Designing a nanobody against a VapC toxin

A lone tryptophan, the only aromatic residue at the site, sits on a strand beside helices and loops rich in aliphatic and acidic side chains. It belongs to our target, a VapC family toxin of a type II toxin-antitoxin system from Mycobacteriales. The structures and outcomes that follow are model predictions, and none has been checked by experiment.

Target sequence: MGSNGLLDTSVLFSLDEIDPDELPDSWSISAITLAEIQAGPAAAKDPVEVARRANQAHVISELVDCIPFDARAAHAYAVIYAAVIQSGRKPARRAFDLLIASCAMAEGLDLYTRNPADFRGLEELIRIVAI

Starting nanobody: QVQLVESGGGSVQAGGSLRLSCVASGDTRRIISYGWFRQAPGKEREGVAALDLIIDKTYYADSVKGRFTVSLDNAKNTVYLQMNSLKPEDTALYYCAAARNILGRDIYESKVDYWGQGTQVTVSA

Predicted structure:
């Protein structure tokens, strides 16, 4: 098996814009990303977008492997939180991103993102792949 | 762990139609894309059509746009290729493909994880 990675929410929402060769050979999402997707229909402003987001959430939940946020991820979060503080940044502003990174760290997965700046300071802890 | 079985190939005169079927079985939960590829004698295999399930889009090679349609019946785990207005240059061995990744607008063969055995389509002038 070739490369294996965790896609953050930004990559998942941009799959139609990404060259497939930039994606890992296999990938999963975290439960945090799944939660963001499941919340999407309620945040939509019109019925067409509600339906589109509901369909997207359904397809992703059926087809995509989901990494839970469990106690191992919670332990990883402590390390990640400390690294963010040490870098001079406020963890609360990036809470969902840090929980996603915690899942990646706990599972030893590379983290694929369109927004590597959101993970600045974590490069010694997890491999961040900008695509 | 995924098996793909094609059917529906055959011989037809130019201008005719055929519908290929591909039944997917096994652990199909992680299949994100299905596609059809073809290989004409003496040529390299080329992507014909793809269906990316997460994106909910279909893609086609330029040579078949407007004539071929790919679709999926989820209840039957069956992928179809409807081929209309067939031309002699469509003569090829047609393969069903499945991938645990997106195939994209260029229908990347390198992303395919599972292949069918192929079904022959012959279009006579």
């Amino acid at each position: 098996m070739g490369s294996n990675g965790l896609l953050d929410t930004s990559v998942l929402f941009s799959l139609d814009e990404i060259d497939p060769d930039e994606l890992p050979d296999s990938w999963s999402i975290s439960a945090i990303t799944l939660a963001e997707i499941q919340a999407g229909p309620a945040a939509a402003k019109d019925p067409v977008e509600v339906a589109r987001r509901a369909n997207q959430a359904h397809v992703i939940s059926e087809l995509v492997d989901c990494i839970p946020f469990d106690a191992r991820a919670a332990h990883a979060y402590a390390v990640i939180y400390a690294a963010v503080i040490q870098s001079g940044r406020k963890p609360a502003r990036r809470a969902f991103d840090l929980l996603i990174a915690s899942c990646a760290m706990a599972e030893g997965l590379d983290l694929y993102t369109r927004n590597p700046a959101d993970f600045r300071g974590l490069e010694e802890l997890i491999r961040i792949v900008a695509i | 762990q995924v098996q793909l079985v094609e059917s529906g190939g055959g011989s037809v005169q130019a201008g005719g139609s055929l519908r290929l079927s591909c039944v997917a079985s096994g652990d199909t939960r992680r299949i994100i894309s299905y596609g059809w590829f073809r290989q004409a004698p003496g040529k390299e295999r080329e992507g014909v059509a793809a269906l990316d399930l997460i994106i909910d889009k279909t893609y086609y090679a330029d040579s078949v746009k407007g004539r071929f349609t790919v679709s999926l019946d989820n209840a039957k785990n069956t992928v179809y290729l409807q081929m209309n207005s067939l031309k002699p240059e469509d003569t090829a061995l047609y393969y069903c493909a499945a991938a645990r990744n997106i195939l994209g607008r260029d229908i990347y063969e390198s992303k395919v994880d599972y292949w069918g055995q192929g079904t022959q389509v012959t279009v006579s002038a």

Numbering runs sequentially along each chain, not by an antibody scheme. Mutations are always in the binder, and each variant is built on the best design so far and compared with it.

(1) We begin in CDR3 with p.Asp106His and p.Tyr108Arg. Asp106 has no steady contact, while Tyr108 hydrogen-bonds to target Asp19 and lies against Pro20 and Asp21. The predicted verdict is an improved binder, and both mutations are kept. Arg108 forms salt bridges with both aspartates, and binder Lys111 gains one with target Asp25. His106 makes no steady contact, so charge pairing with the acidic loop is a plausible reason, though neither mutation is tested alone.

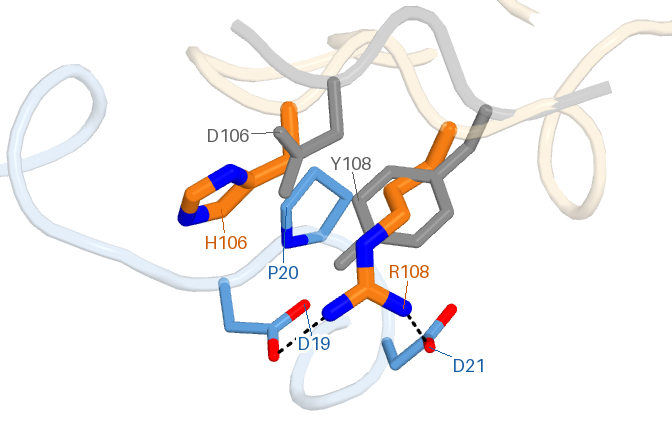
Mutations p.Tyr108Arg and p.Asp106His near target Asp19, Pro20 and Asp21, with old side chains gray, new ones orange and target residues blue. These views use one predicted model apiece and draw its polar contacts as dashes; the text follows the consensus of the predictions, so the two can differ.

(2) In CDR2, p.Leu53Phe replaces a leucine that rests on target Leu63. The variant behaves as a better binder in the model and is carried forward. Phe53 keeps the same partner, and its broader ring probably covers that nonpolar side chain more fully.

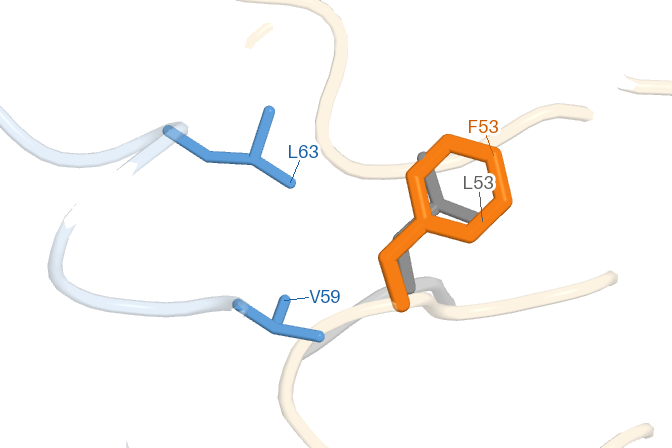
Mutation p.Leu53Phe beside target Val59 and Leu63.

(3) Next, p.Arg30Ser in CDR1 accompanies p.Arg108Gln. Arg30 pairs with target Asp65, and Arg108 with Asp19 and Asp21. Against the best design so far, the pair sharply lowers predicted affinity and is dropped. Ser30 only grazes target Leu63, while Gln108 hydrogen-bonds to Asp19 and stays on Pro20. Losing salt bridges in both loops may be the cause, but we cannot divide the cost between them.

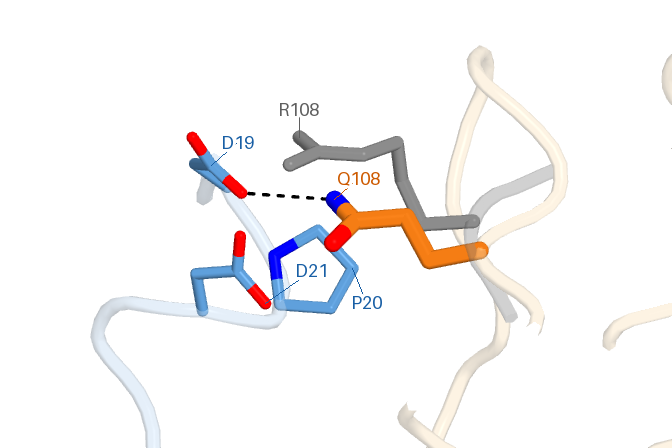
Mutation p.Arg108Gln beside target Asp19, Pro20 and Asp21.

(4) Mutation p.Ile54Arg changes a CDR2 residue that sits against target Trp27 and Ile60. Modelled binding drops steeply, and isoleucine stays. The variant cannot be placed reliably on the target, presumably because a long, charged side chain suits this nonpolar patch poorly.

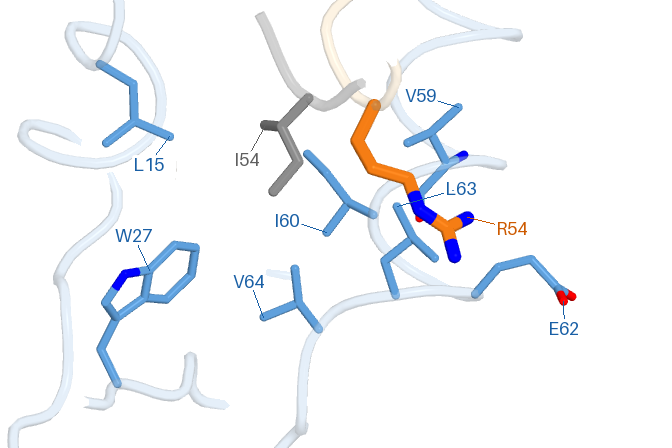
Mutation p.Ile54Arg, overlaid on the earlier design's pose, among target Leu15, Trp27, Ile60 and Leu63.

(5) Now p.Ile32Arg, p.Ile54Tyr, p.Tyr59Phe and p.Ser110Lys come together. Ile32 in CDR1 shares target Trp27 with Ile54, which also meets Ile60. Tyr59 in CDR2 brushes target Asp16, and Ser110 in CDR3 hydrogen-bonds to Asp21. The set greatly weakens predicted binding and is discarded. No dependable pose emerges. Charge and bulk around the tryptophan are suspects, although any of the mutations could contribute.

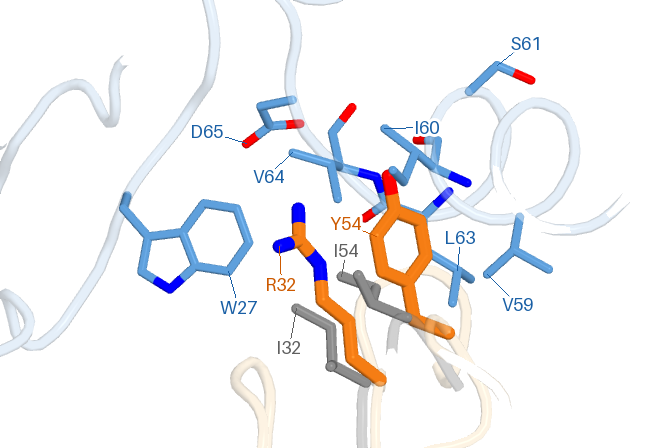
Mutations p.Ile54Tyr and p.Ile32Arg, overlaid on the earlier design's pose, near target Trp27, Ile60 and Leu63.

(6) Consider p.Lys57Tyr in CDR2 with p.Leu103Trp in CDR3. Lys57 forms a salt bridge with target Asp16, and Leu103 skims Pro20. The computed verdict is a badly impaired binder, so neither is kept. Tyr57 finds no steady partner, and Trp103 still only skims Pro20. Binder Ile32 also leaves target Trp27, and binder Ser110 loses Asp21. The bulky rings may disturb how the loops sit, so the lost salt bridge need not be the cause.

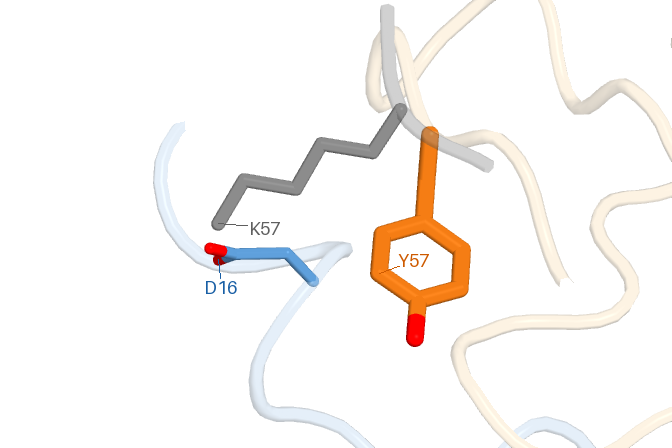
Mutation p.Lys57Tyr near target Asp16.

(7) Mutation p.Asp56Gln alters a CDR2 residue that scarcely reaches target Asn55. This variant is modelled as an improved binder and becomes the best design so far. The new glutamine hydrogen-bonds to target Asn55 and the backbone of Arg52, and lies against Asn55 and the target's own Gln56. A longer, neutral side chain that can donate hydrogen bonds probably suits this polar stretch of helix.

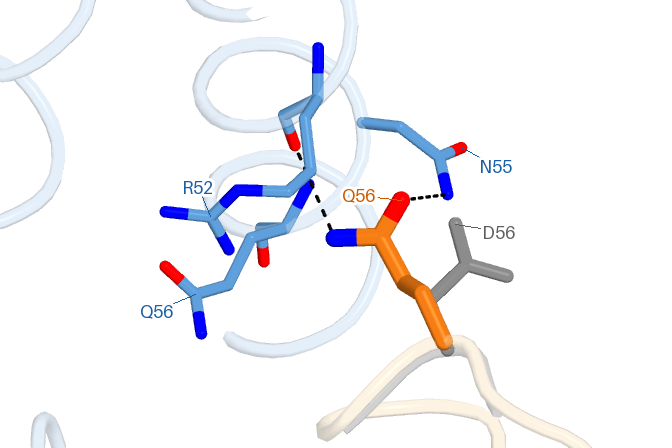
Mutation p.Asp56Gln beside target Arg52, Asn55 and Gln56.

(8) This variant combines p.Asp52Glu and p.Ile55Ser in CDR2 with p.Leu103Ile and p.Arg108Tyr in CDR3. Asp52 has no steady partner, Ile55 rests on target Leu15 and Asp16, Leu103 skims Pro20, and Arg108 pairs with Asp19 and Asp21. Together the mutations raise predicted affinity, and all are kept. Glu52, Ser55 and Ile103 touch little or nothing, and the restored Tyr108 lies on target Asp19 and Pro20. Elsewhere, binder Ile32 gains target Leu63, Ile54 gains Leu15, and Ile102 gains Ile18. Better nonpolar packing may outweigh the surrendered salt bridges, though no single mutation can be credited.

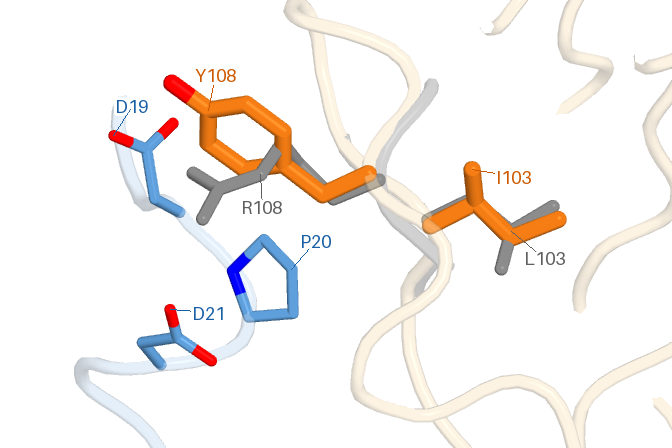
Mutations p.Arg108Tyr and p.Leu103Ile near target Asp19, Pro20 and Asp21.

(9) We turn to p.Tyr59Ala and p.Lys111Arg. Tyr59 brushes target Asp16, while Lys111 in CDR3 pairs with Asp25 and hydrogen-bonds to the backbone of Pro20 and Leu23. Expected binding falls a long way, and both are set aside. Ala59 has no steady contact. Arg111 keeps the polar bonds but no longer packs against Asp25. Binder Ile102 loses target Ile18, and binder Arg105 loses Glu17 and Asp19. The larger arginine may displace CDR3, but its effect is not isolated.

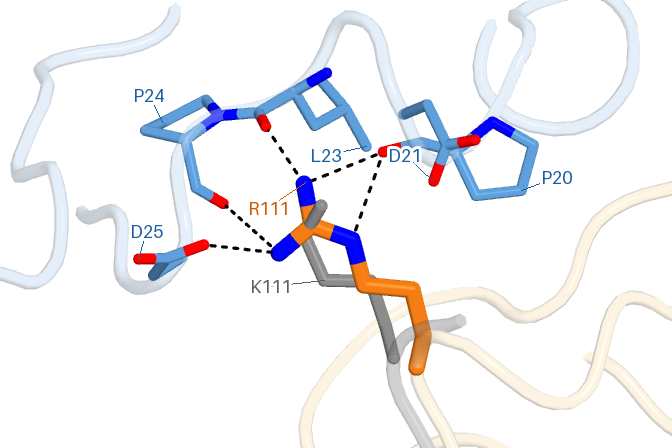
Mutation p.Lys111Arg beside target Pro20, Leu23 and Asp25.

(10) In CDR1, p.Ile31Phe replaces a residue in only glancing contact with target Leu63. It has little effect on predicted binding and is not adopted. Phe31 is just as peripheral, so the ring apparently finds nothing more to cover.

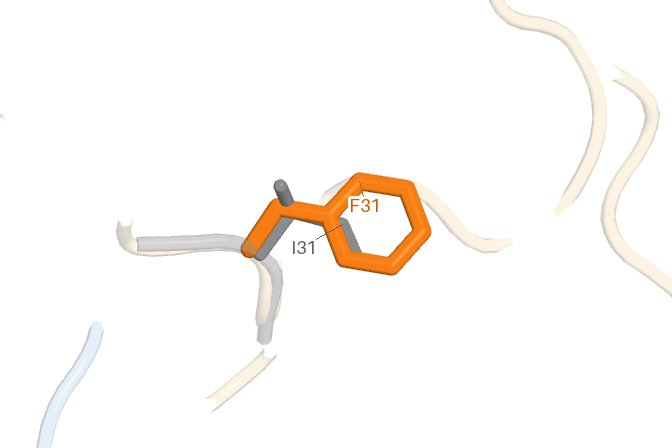
Mutation p.Ile31Phe, with no target residue close enough to be drawn.

(11) Mutation p.Tyr59Pro removes the ring that brushes target Asp16. The predicted verdict is an equivalent binder, and tyrosine stays. Pro59 makes no steady contact. Binder Ser55 settles against Asp16, while binder Lys57 loses its salt bridge there. The ring thus seems dispensable, which points toward Arg111 in variant 9 without proving it responsible.

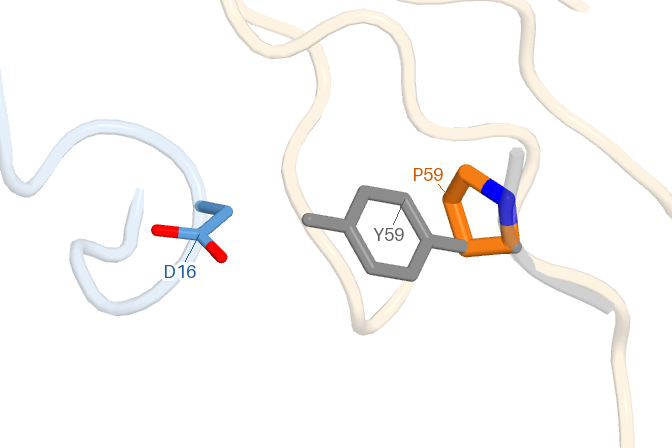
Mutation p.Tyr59Pro near target Asp16.

(12) Here p.Ile31Val joins p.Lys57Glu. Ile31 grazes target Leu63, and Lys57 lies against Asp16 in a salt bridge. In the model, the variant binds about as well as the best design so far, which is retained. Val31 remains marginal, and Glu57 puts a negative charge close to Asp16. Tolerance of this reversal suggests that the salt bridge is worth little, perhaps because water screens it.

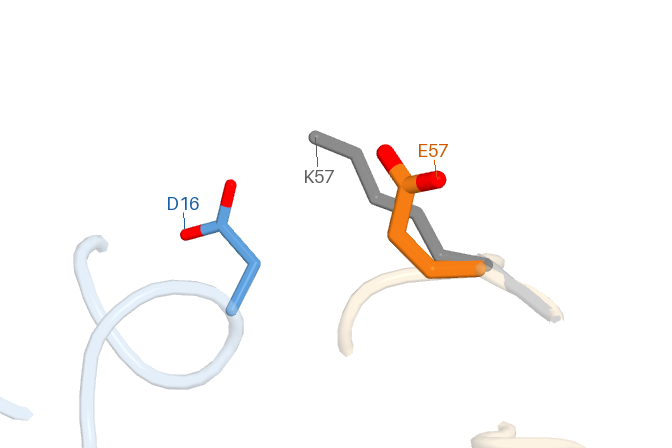
Mutation p.Lys57Glu near target Asp16.

(13) The next set is p.Phe53Tyr, p.Ser55Asp, p.Gly104Ser and p.Ser110Asn. Phe53 covers target Leu63, Ser55 brushes Asp16, Gly104 in CDR3 skims Ile18 and Pro20, and Ser110 hydrogen-bonds to Asp21. These mutations take predicted affinity far below baseline and are discarded. The model finds no convincing pose. A hydroxyl by the leucine, an acid by Asp16 or lost glycine flexibility could each matter, as could the change at position 110.

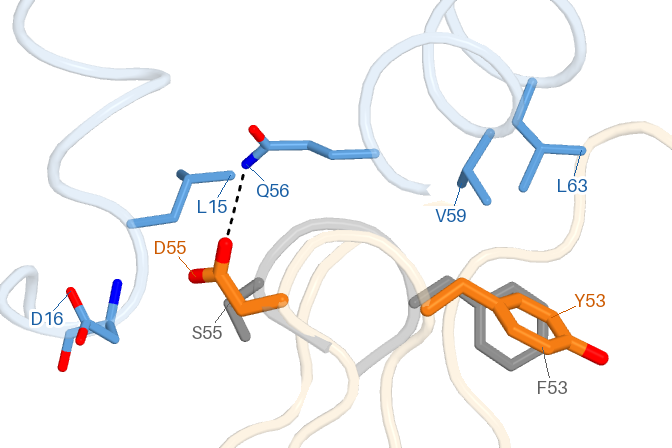
Mutations p.Phe53Tyr and p.Ser55Asp near target Leu15, Asp16 and Leu63.

(14) Now p.Ser55Gly is paired with p.Ile102Asn. Ser55 lightly touches target Asp16, whereas Ile102 in CDR3 nestles among Leu15, Ile18, Pro20 and Leu23. Computed binding drops heavily, and neither is kept. No reliable pose remains. A polar amide in that hydrophobic cluster is the likelier cause, although glycine may also loosen CDR2.

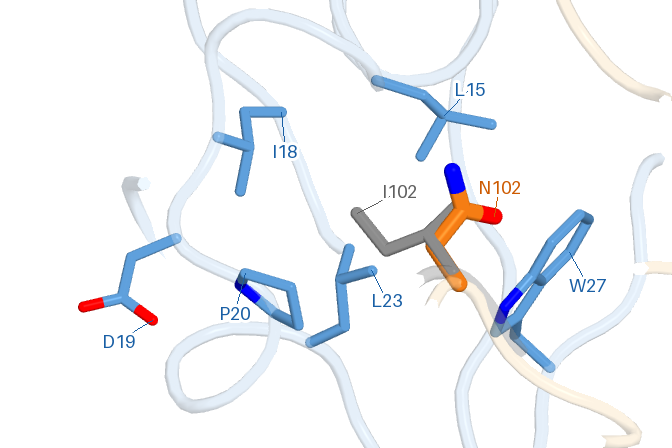
Mutation p.Ile102Asn among target Leu15, Ile18, Pro20 and Leu23.

(15) Mutation p.Ile54Thr changes a residue that now packs against target Leu15 and Ile60 and hydrogen-bonds through its backbone to target Gln56. It weakens predicted binding and is dropped. Thr54 holds Ile60 but loses the other partners. Threonine shares isoleucine's branching, yet is probably too small and polar to fill the space.

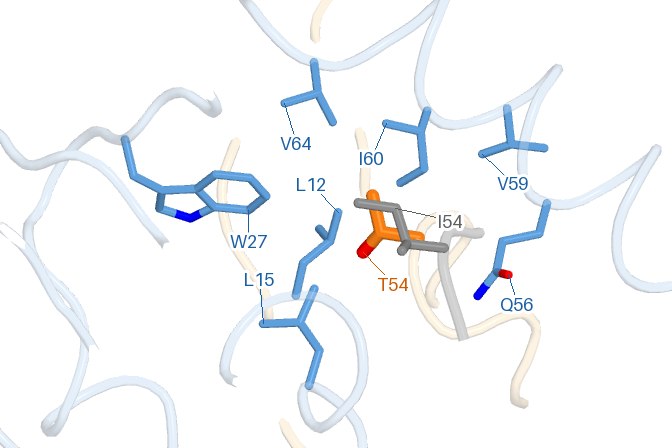
Mutation p.Ile54Thr among target Leu15, Gln56 and Ile60.

(16) In CDR3, p.Asn101Val replaces an amide that hydrogen-bonds to target Trp27 and the backbone of Pro24 and Asp25. The modelled verdict is a severely impaired binder, so asparagine stays. The variant has no trustworthy pose. Valine is similar in size, but its side chain cannot hydrogen-bond, which likely explains the loss.

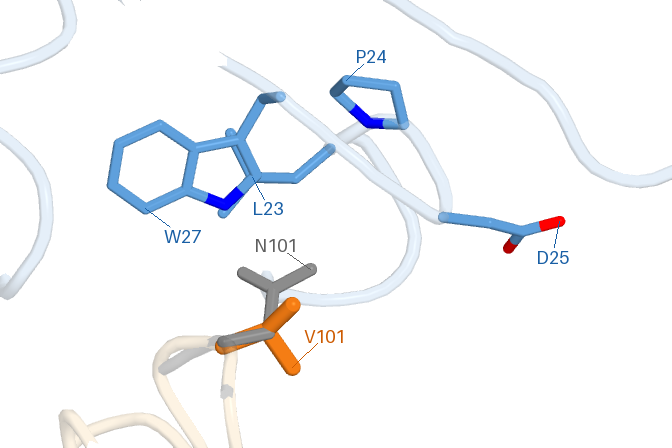
Mutation p.Asn101Val beside target Pro24, Asp25 and Trp27.

(17) This variant carries p.Arg29His, p.Arg30Asn, p.Ile54Phe and p.Tyr59Ile. Arg29 in CDR1 grazes target Glu62 and Leu63, and Arg30 bonds to Asp65 and the Leu63 backbone. Ile54 sits on target Leu15 and Ile60, and Tyr59 brushes Asp16. It behaves as a much poorer binder in the prediction and is not kept. Its placement is uncertain. Crowding at position 54 and removal of Arg30 both fit earlier results, but cannot be separated.

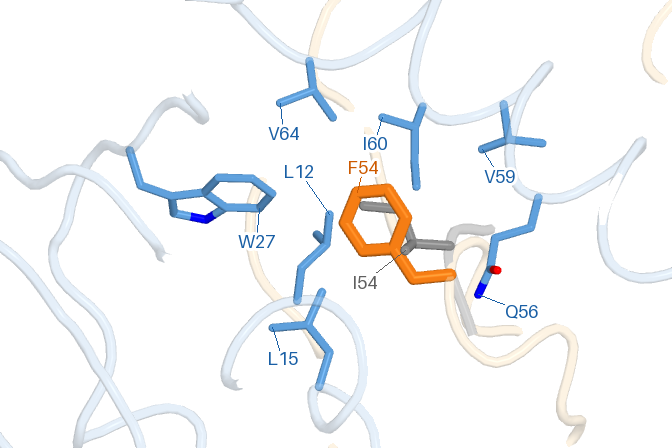
Mutation p.Ile54Phe among target Leu15, Trp27 and Ile60.

(18) Mutation p.Lys111Met removes the amino group that bonds to target Asp25 and the backbone of Pro20 and Leu23. It lowers expected affinity greatly, and lysine stays. Met111 retains only the packing on Pro20, and binder Asn101 loses its bond to the Asp25 backbone. Together with variant 9, this suggests that both the charge and the shape of lysine matter.

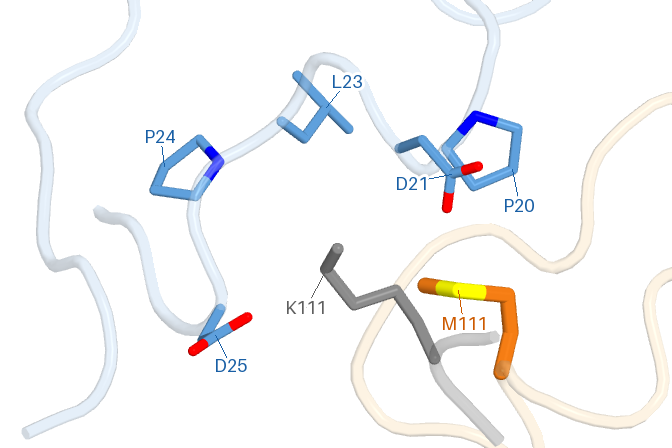
Mutation p.Lys111Met beside target Pro20, Leu23 and Asp25.

The best design overall is variant 8, which has a confidently modelled interface and is predicted to bind far better than the starting nanobody. It carries p.Asp52Glu, p.Leu53Phe, p.Ile55Ser, p.Asp56Gln, p.Leu103Ile and p.Asp106His, with position 108 back at tyrosine.

Final sequence: QVQLVESGGGSVQAGGSLRLSCVASGDTRRIISYGWFRQAPGKEREGVAALEFISQKTYYADSVKGRFTVSLDNAKNTVYLQMNSLKPEDTALYYCAAARNIIGRHIYESKVDYWGQGTQVTVSA

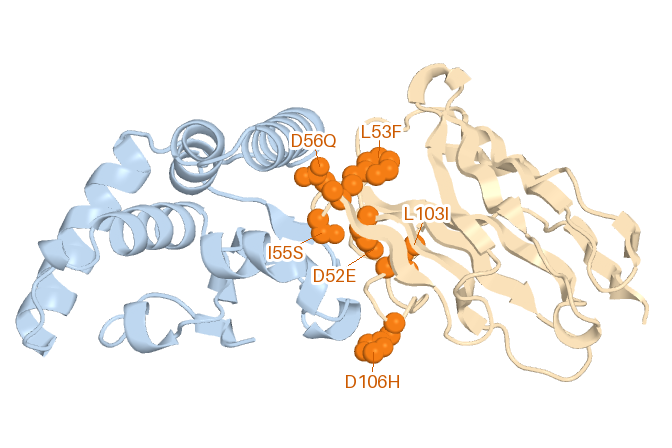
The final complex, with the target pale blue, the binder pale orange and side chains that differ from the start as orange spheres.

What does this target want? On its nonpolar surface, the predictions favor isoleucine at binder position 54, against target Leu15 and Ile60, and phenylalanine at 53, over Leu63. Binder Ile102 and Ile32 complete that packing, though neither is tested alone.

Around this core, the predictions favor Asn101 for target Trp27 and the nearby backbone, Lys111 for Asp25 and its loop, and glutamine at binder position 56 for the helix bearing Asn55. Binder Arg30, facing target Asp65, looks worth keeping on less direct evidence. Positions 31, 57 and 59 tolerate some change, and 108 can be tyrosine or arginine, so not every target acid needs a positive partner. The predictions argue against charged, polar or probably aromatic side chains at 54, and against nonpolar replacements at 101 and 111.